Antibody variants against an aphid nucleoplasmin-like protein

The target was a nucleoplasmin-like domain-containing protein from aphids (Aphidinae), possibly just one domain of it. The site was an acidic helix with its neighbouring loops.

Target sequence: MDSLKLTLTTQTGVQFISIGDLTVDRAYPILKMVNKDTQYGRAIICTLEADEGTHLEAYLPKSVQLEDDEIFEFNARTNKNLKLIYKGQWRRAFNITFE

Starting Fv: VH: EVQLVQSGAEVKKPGASVKVSCKASGYDSKRLSMHWVRQAPGQGLEWIGGIYRLVNATIYRRKFQGRVTMTADTSTSTVYMELSSLRSEDTAVYYCARLSALRFPYWGQGTLVTVSS VL: DVQVTQSPSSLSASVGDRVTITCRSSQSTESDGGYNILSWYLHKPGKAPQLLIYEATKRQSGVPDRFSGSGSGTDFTLTISSLQPEDFATYYCMQYWKDLYTFGQGTKVEIK

Folding the sequences together gives this model.
């Protein structure tokens, strides 16, 4: 039963994930960004490319901020050329870099 | 209000180089996504290349590849376009234009570069 | 390379005329997200180009409502509903494609 739920979720091609559950040191191409107003302030949700065309969605740390025009520019460019790399947790913060 | 002020006119001989500056004021110097466009006498507008600051990429039109270099100095809010191995057909007015959401709402006043013997 | 062709190359018109300029591209402007990144510029001798229309149909702030844009994919139109004396200029469409920008050859609008 758990296997069917996982199979169906994988077939939809989108999963929401915490940054902390990403594979450390793996470069994930960023496909899209969206600004969201949350109860904790404005945050960016990014869509990441994972294995076999599976898409992951994750909140970026709130220290990462982009204006709506920058979000538009990123989403509309054909050649996005940006990857997210999770470097592990330090104290209570997720350490990330971009390439 | 964004203002772009370019360096003054230049007269060059064939084979020389020219470096045109474009200083931004009234805005966000950390987002110096500046592109360059020229117009030769009797010709239309021609995009040369530009800096996509968001992703730190610099892209040139193929015909200029190898002759043009575009750089930014964020400490002075200034970008530069250097064109080398000048030819008479490089005589043109050169404009800087600031990219915003893949369009160009802000332009410099233009810099005339004349290449003659 | 993307080719962008404007039509007509020039036209003569009177104040108050409706003017229509077309722009055709060898490549669709639609990105993966359905964006149409095509813009229109006005250019007068001795002045910098001025953005009129972006994303094919959206008017830039401060641009009079007599200017309108339409189209998608490969075929686009700029319309000036009632030509004014300050509108005699050369008009350019410009397409974004894969980080490159390509101008049309221009359309010169002259006094009849």
């Amino acid at each position: 039963m758990d296997s069917l739920k996982l199979t169906l979720t994988t077939q939809t091609g989108v999963q929401f994930i915490s940054i902390g559950d990403l594979t450390v040191d793996r470069a994930y191409p960023i496909l899209k960004m969206v600004n969201k107003d949350t109860q904790y302030g404005r945050a960016i949700i990014c869509t990441l490319e994972a294995d076999e065309g599976t898409h992951l969605e994750a909140y970026l740390p709130k220290s990462v901020q982009l204006e709506d025009d920058e979000i538009f520019e990123f989403n509309a460019r054909t050649n996005k050329n940006l990857k997210l790399i999770y470097k592990g947790q330090w104290r209570r913060a997720f350490n990330i870099t971009f390439e | 209000e964004v203002q772009l002020v370019q360096s003054g006119a230049e007269v060059k001989k064939p084979g020389a180089s020219v470096k045109v500056s474009c200083k931004a004021s009234g805005y966000d110097s950390k987002r110096l996504s500046m592109h360059w466009v020229r117009q030769a006498p009797g010709q239309g507008l021609e995009w040369i290349g530009g800096i996509y600051r968001l992703v730190n990429a610099t892209i040139y039109r193929r015909k200029f590849q190898g002759r043009v270099t575009m750089t930014a100095d964020t400490s002075t809010s200034t970008v530069y376009m250097e064109l080398s191995s000048l030819r008479s057909e490089d005589t043109a007015v050169y404009y800087c234009a600031r990219l915003s959401a893949l369009r160009f709402p802000y332009w410099g006043q233009g810099t005339l570069v004349t290449v003659s013997s | 390379d993307v080719q962008v062709t404007q039509s007509p190359s020039s036209l003569s018109a009177s104040v108050g005329d409706r003017v229509t300029i077309t722009c055709r591209s060898s490549q669709s402007t639609e990105s993966d997200g359905g964006y149409n990144i095509l813009s229109w510029y006005l250019h007068k001798p001795g002045k910098a180009p001025q953005l009129l229309i972006y994303e094919a149909t959206k008017r830039q702030s401060g641009v009079p409502d007599r200017f309108s844009g339409s189209g998608s994919g490969t075929d686009f139109t700029l319309t000036i509903s009632s030509l004014q004396p300050e509108d005699f200029a050369t008009y350019y469409c410009m397409q974004y494609w894969k980080d490159l920008y390509t101008f049309g050859q221009g359309t010169k609008v002259e006094i009849k």

Numbering runs sequentially along each chain, and residues without a VH or VL label are the target's. All structures were modelled, and every verdict on binding is a prediction from those models, not a measurement.

Initially, VH R31 formed a salt bridge with E70, while CDR-H2, CDR-H3 and CDR-L1 lay along the helix. CDR-L3 reached R77 and T78 in the following loop. Each design was built on the current lead, beginning with this Fv.

The first design combined VH L54G with VL Y35V, and predicted binding was much weaker. The CDR-H2 leucine had rested against E70 and F74, and the CDR-L1 tyrosine against F72, N75 and A76. The variant could not be placed reliably, but shrinking both probably removed useful packing along the helix.

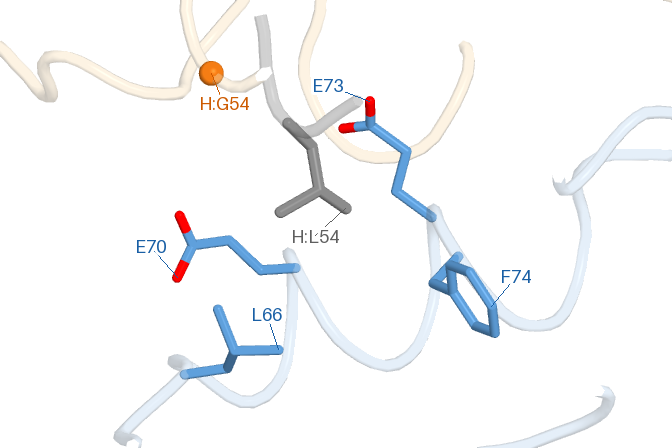
VH L54G is overlaid on the earlier pose near L66, E70, E73 and F74, with the old side chain gray, the new one orange and target residues blue. Here and below, any dashes link polar atoms that lie close in one sampled model; only those that persist from model to model count as bonds in the text.

VH A101M with VL D99W gave a far poorer predicted binder. The CDR-H3 alanine had fitted against D69 and F72, and the CDR-L3 aspartate had formed a salt bridge with R77. No dependable pose emerged; crowding, the lost charge or both could have been responsible.

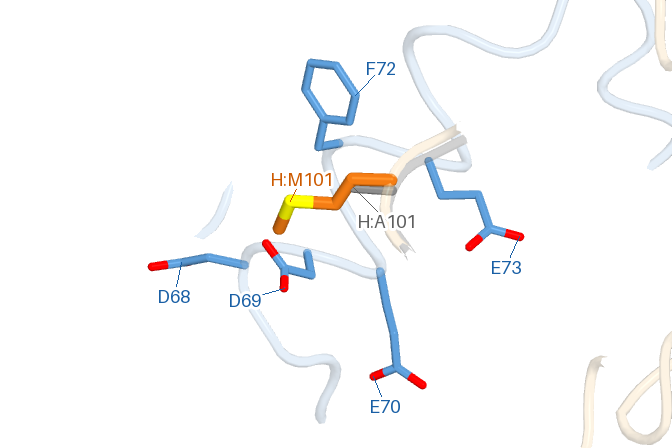
VH A101M is overlaid on the earlier pose near D69, F72 and E73.

Pairing VH R31W with VL Y35F was computed to be unfavorable. The tryptophan touched L66 and E70 but gave up arginine's salt bridge, while phenylalanine kept only A76 of the tyrosine's partners. New hydrogen bonds from VL Y96 and VL D99 to the target backbone apparently did not compensate.

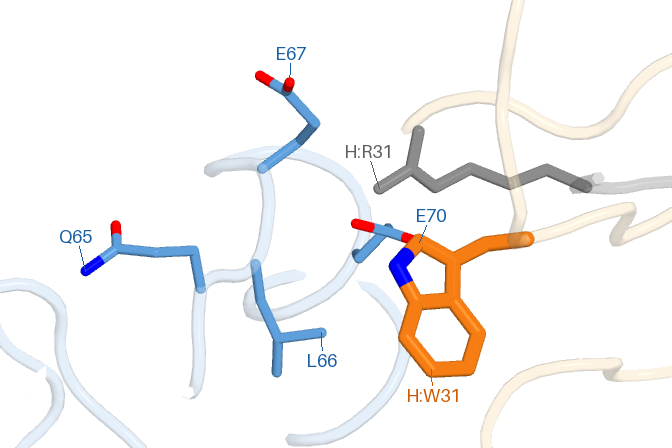
VH R31W is shown with Q65, L66, E67 and E70.

With VH Y52F and VL Y35W, predicted binding was weaker. VH Y52 had only grazed E73 and R77, whereas VL Y35 had lain against F72, N75 and A76. The new pose was uncertain, and the cost of the missing hydroxyl could not be separated from that of the larger ring.

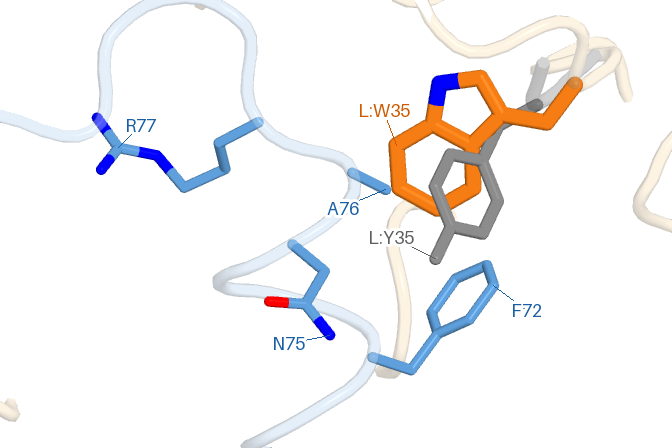
VL Y35W is overlaid on the earlier pose near F72, N75, A76 and R77.

VL Y96D alone was predicted to diminish binding sharply. This CDR-L3 tyrosine had leaned on R77 and hydrogen-bonded to the T78 backbone. An acid near arginine might look attractive, but aspartate probably lacked the ring's reach and surface, though there was no reliable pose to check.

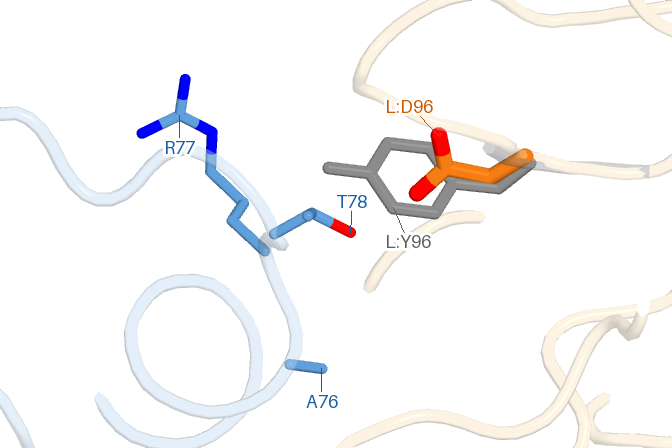
VL Y96D is overlaid on the earlier pose near A76, R77 and T78.

Next came VL Y35W with VL Y96Q, a much poorer predicted binder. The two tyrosines had together covered the end of the helix and the start of the loop. The model found no convincing placement, so neither swap could be singled out.

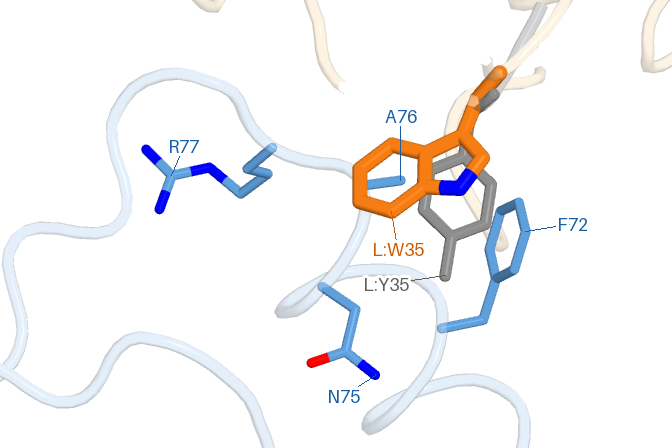
VL Y35W is superimposed on the earlier pose beside F72, N75, A76 and R77.

VH L102V plus VL D99I was computed to be highly unfavorable. The CDR-H3 leucine had nestled among E73, A76 and R77. The new contacts were unresolved, but valine has less reach, and isoleucine cannot replace aspartate's salt bridge to R77.

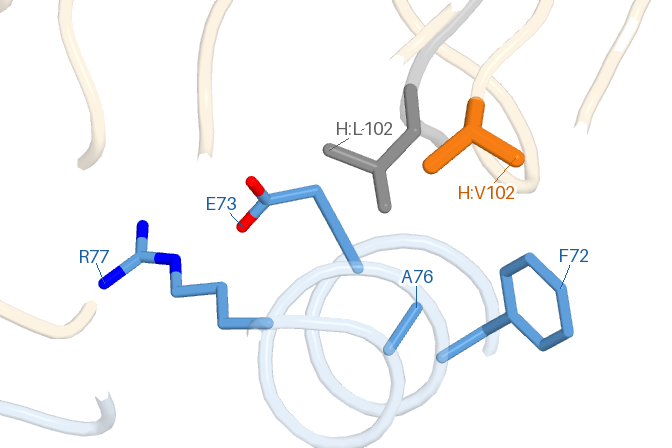
VH L102V is shown with F72, E73, A76 and R77.

The single swap VL D99N made predicted binding far weaker. Asparagine is nearly the same size as aspartate but lacks the charge that had paired with R77. Even without a trustworthy pose, this suggested that the carboxylate itself mattered.

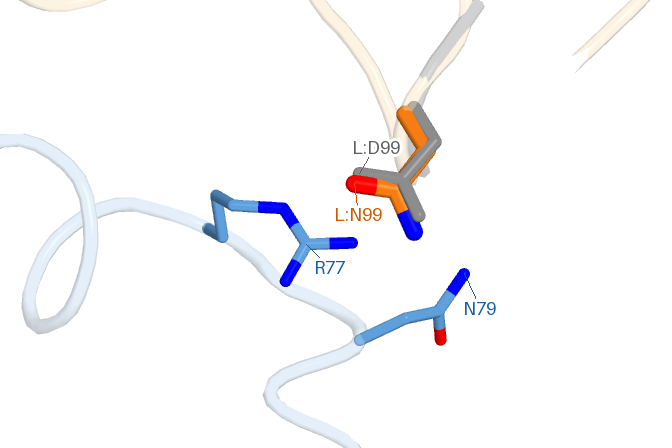
VL D99N is overlaid on the earlier pose near R77 and N79.

VH V55T with VH S100K was predicted to boost binding. The CDR-H2 valine had skimmed F74, R77 and K80, whereas threonine settled against L82. In CDR-H3, lysine turned serine's marginal contact with D69 into a salt bridge. The VH A101 backbone also gained a hydrogen bond to E73, and VL Y96 one to the A76 backbone, while F72 exchanged VL I37 and VL E55 for VH L102. Either swap could have driven the gain, and both entered the current lead.

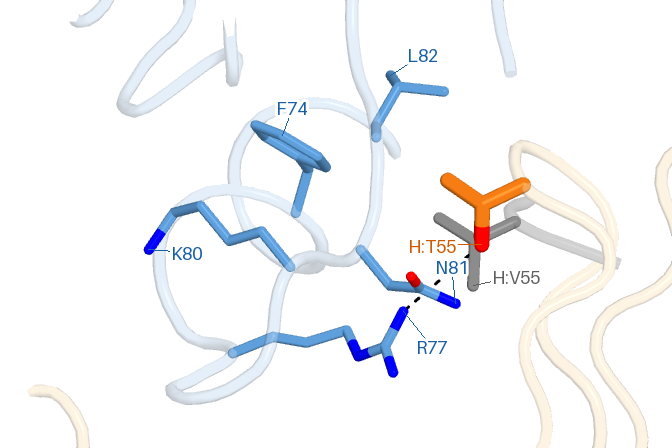
VH V55T is shown with F74, R77, K80, N81 and L82.

VL D99Y yielded a far poorer predicted binder. In the current lead, the aspartate sat against R77 and T78 and hydrogen-bonded to the backbone of T78 and N79. A bulky neutral ring probably could not reproduce that fit, although its placement remained uncertain.

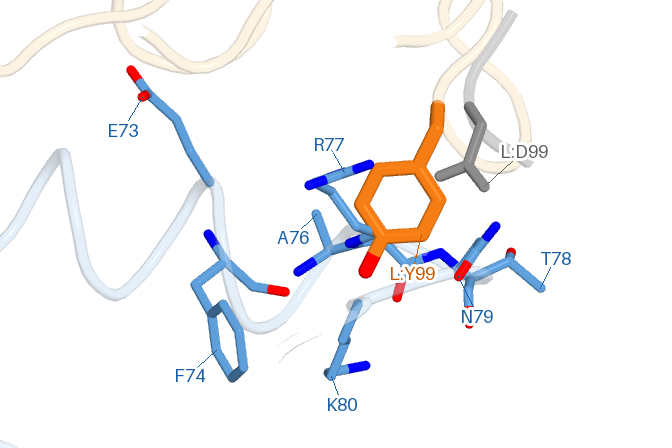
VL D99Y is overlaid on the earlier pose near target residues including R77, T78 and N79.

After VH S33W and VH Y52T, predicted binding was weaker. The serine had brushed E73 and the tyrosine had rested on R77, but neither replacement held a consistent contact. The binder shifted, pulling VH L54 off L66 and F74 and VH T55 off L82. Added helix contacts from VH L102 and VL I37 seemingly fell short of replacing these.

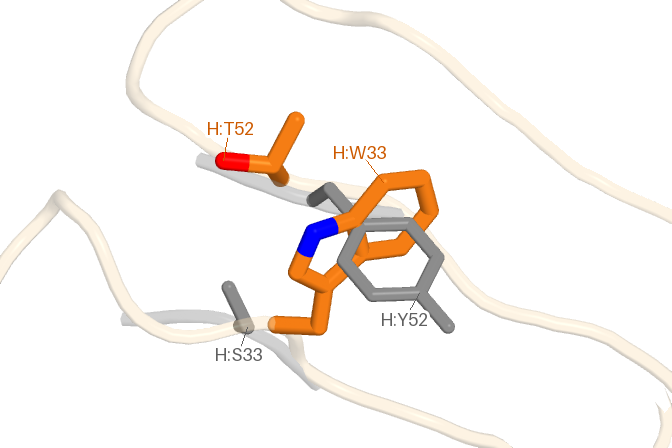
VH Y52T and VH S33W are shown with the old binder overlaid on the new pose and no target residue close enough to draw.

VH I59E together with VH L99V was computed to be favorable. The CDR-H2 isoleucine had made no lasting contact, but glutamate formed a salt bridge with R77 and a hydrogen bond with N79. Valine loosened the leucine's contact with E73 and VH A101 lost its hydrogen bond there, while VH Y52 gained packing against E73 and F74. The new charge pair was a plausible cause, though not isolated. Both swaps joined the current lead.

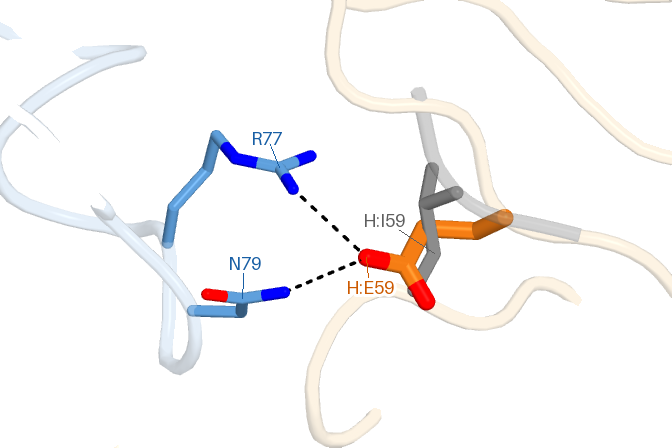
VH I59E is shown with R77 and N79.

Combining VL K98Q and VL D99S was predicted to diminish binding greatly. The lysine had been only fleetingly in touch with T78, whereas the aspartate had held the loop backbone. No clear pose resulted, but the earlier single swaps made losing the aspartate the likelier cause.

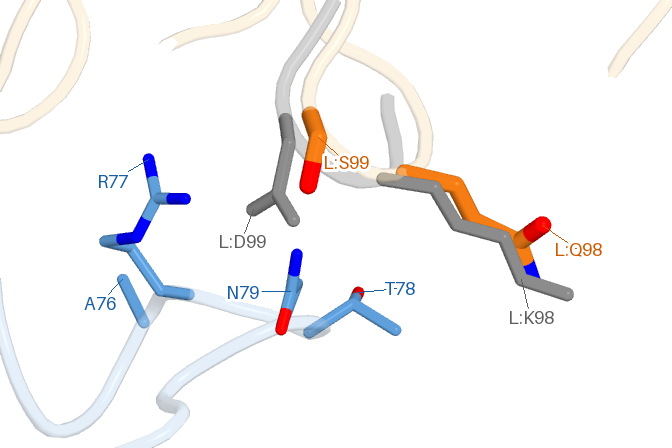
VL D99S and VL K98Q are overlaid on the earlier pose near A76, R77, T78 and N79.

For VL Y96T with VL K98S, predicted binding was much weaker. The tyrosine had hydrogen-bonded to the A76 backbone, and the lysine had offered little contact. Threonine has a hydroxyl too, but was probably too short to deliver it; the model left the geometry unsettled.

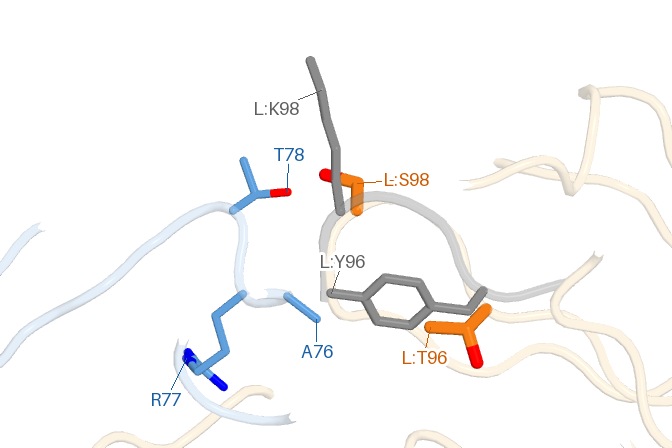
VL Y96T and VL K98S are shown with A76, R77 and T78.

VH R31Q and VL D99N together made a much poorer predicted binder. The swaps neutralized both the salt-bridge partner of E70 and the acid holding the T78 and N79 backbone, and no credible pose remained. Since VL D99N had been very costly alone, the arginine's share was unclear.

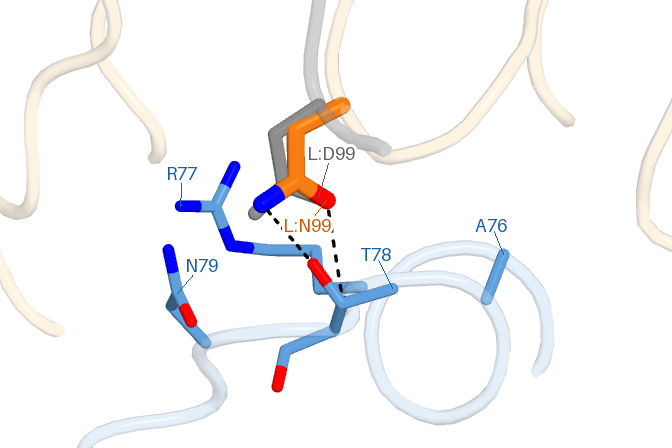
VL D99N is shown with A76, R77, T78 and N79.

With VH K100N alone, predicted binding was stronger. Lysine had lain against D69 in a salt bridge, while asparagine scarcely reached it, so the contacts did not explain the gain. Perhaps the bridge did not repay the cost of desolvating and ordering a long charged side chain. This became the current lead.

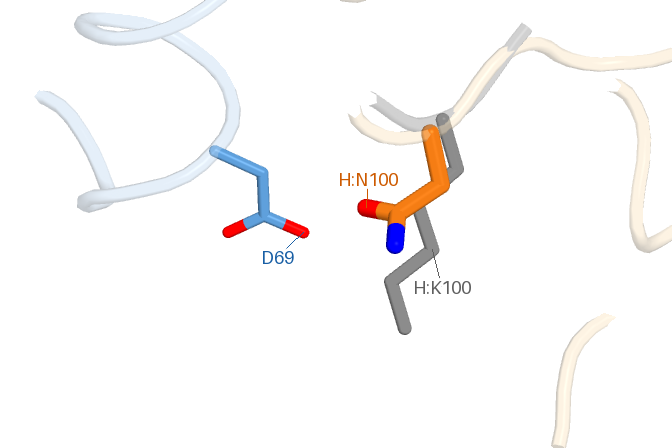
VH K100N is shown with D69.

VL Y96F was computed to be unfavorable. Phenylalanine kept a ring against A76 but could not make tyrosine's hydrogen bond to its backbone. Some CDR-H2 contacts also rearranged around F74 and N81, but the missing hydroxyl was the simplest explanation.

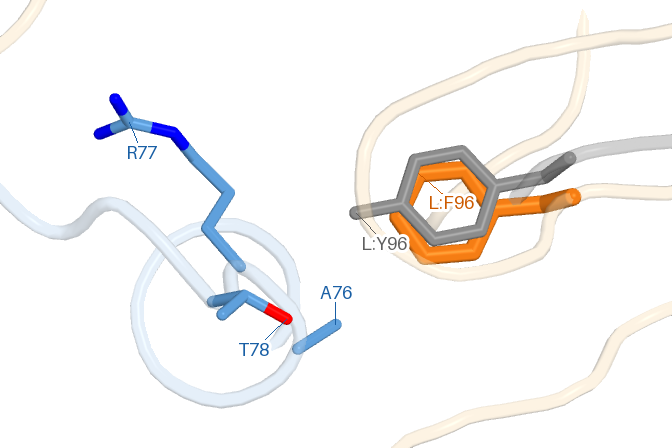
VL Y96F is shown with A76, R77 and T78.

VH S29N with VH E59W was predicted to diminish binding substantially. In CDR-H1, asparagine retained serine's contacts with E70 and added a hydrogen bond to E67. Tryptophan lost glutamate's salt bridge to R77 and found no stable partner, while packing against E73, F74 and L82 thinned elsewhere. These losses probably outweighed new hydrogen bonds from VH Y27, VH Y52 and VH N100, though neither swap was tested alone.

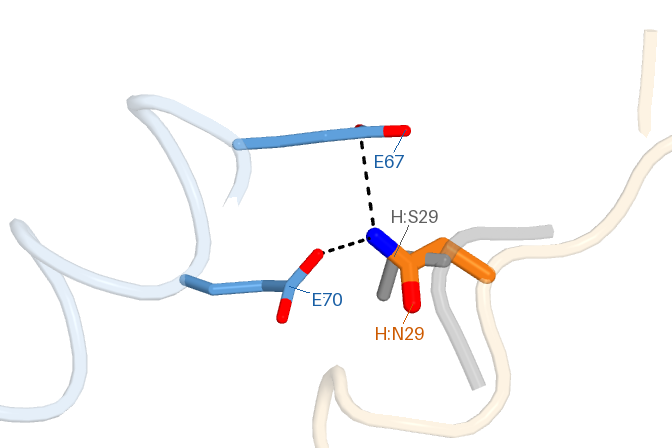
VH S29N is shown with E67 and E70.

The best design overall was the one made by VH K100N, a far better predicted binder than the start. It differed from the start by VH V55T, VH I59E, VH L99V and VH S100N, with VL unchanged.

Final Fv: VH: EVQLVQSGAEVKKPGASVKVSCKASGYDSKRLSMHWVRQAPGQGLEWIGGIYRLTNATEYRRKFQGRVTMTADTSTSTVYMELSSLRSEDTAVYYCARVNALRFPYWGQGTLVTVSS VL: DVQVTQSPSSLSASVGDRVTITCRSSQSTESDGGYNILSWYLHKPGKAPQLLIYEATKRQSGVPDRFSGSGSGTDFTLTISSLQPEDFATYYCMQYWKDLYTFGQGTKVEIK

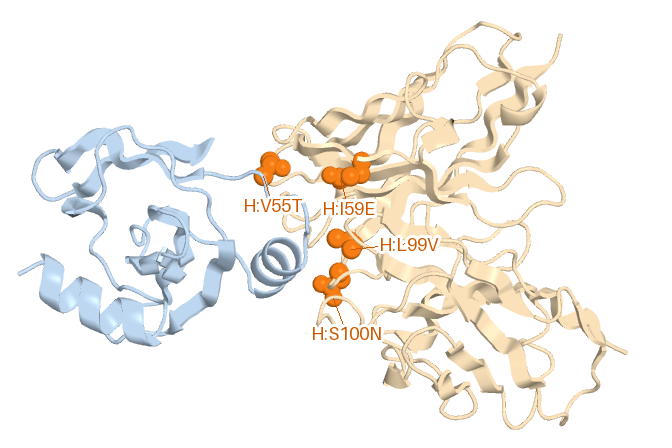
The whole final complex is shown with the target pale blue, the binder pale orange and side chains that differ from the start as orange spheres.

The predictions most clearly favored a precise polar grip on the stretch from A76 to N79. Single swaps supported aspartate at VL 99, bonding to the T78 and N79 backbone, and tyrosine at VL 96, bonding to the A76 backbone. Even their close relatives, asparagine and phenylalanine, reduced predicted binding. Paired swaps gave more tentative support to glutamate at VH 59 facing R77 and threonine at VH 55 beside L82.

Along the helix, the favored model used small polar VH S29 and VH S33 to hydrogen-bond with E70 and E73, with VH R31 and VH L32 packed alongside. VH A101, VH L102 and VL Y35 surrounded F72 with nonpolar surface, and aromatic VH Y52 spanned E73, F74 and R77. At VH 100, asparagine was preferred to lysine despite the nearby D69. Overall, the predictions favored keeping that packing, avoiding bulky replacements at small or acidic contact positions, and leaving VL Y96 and VL D99 intact.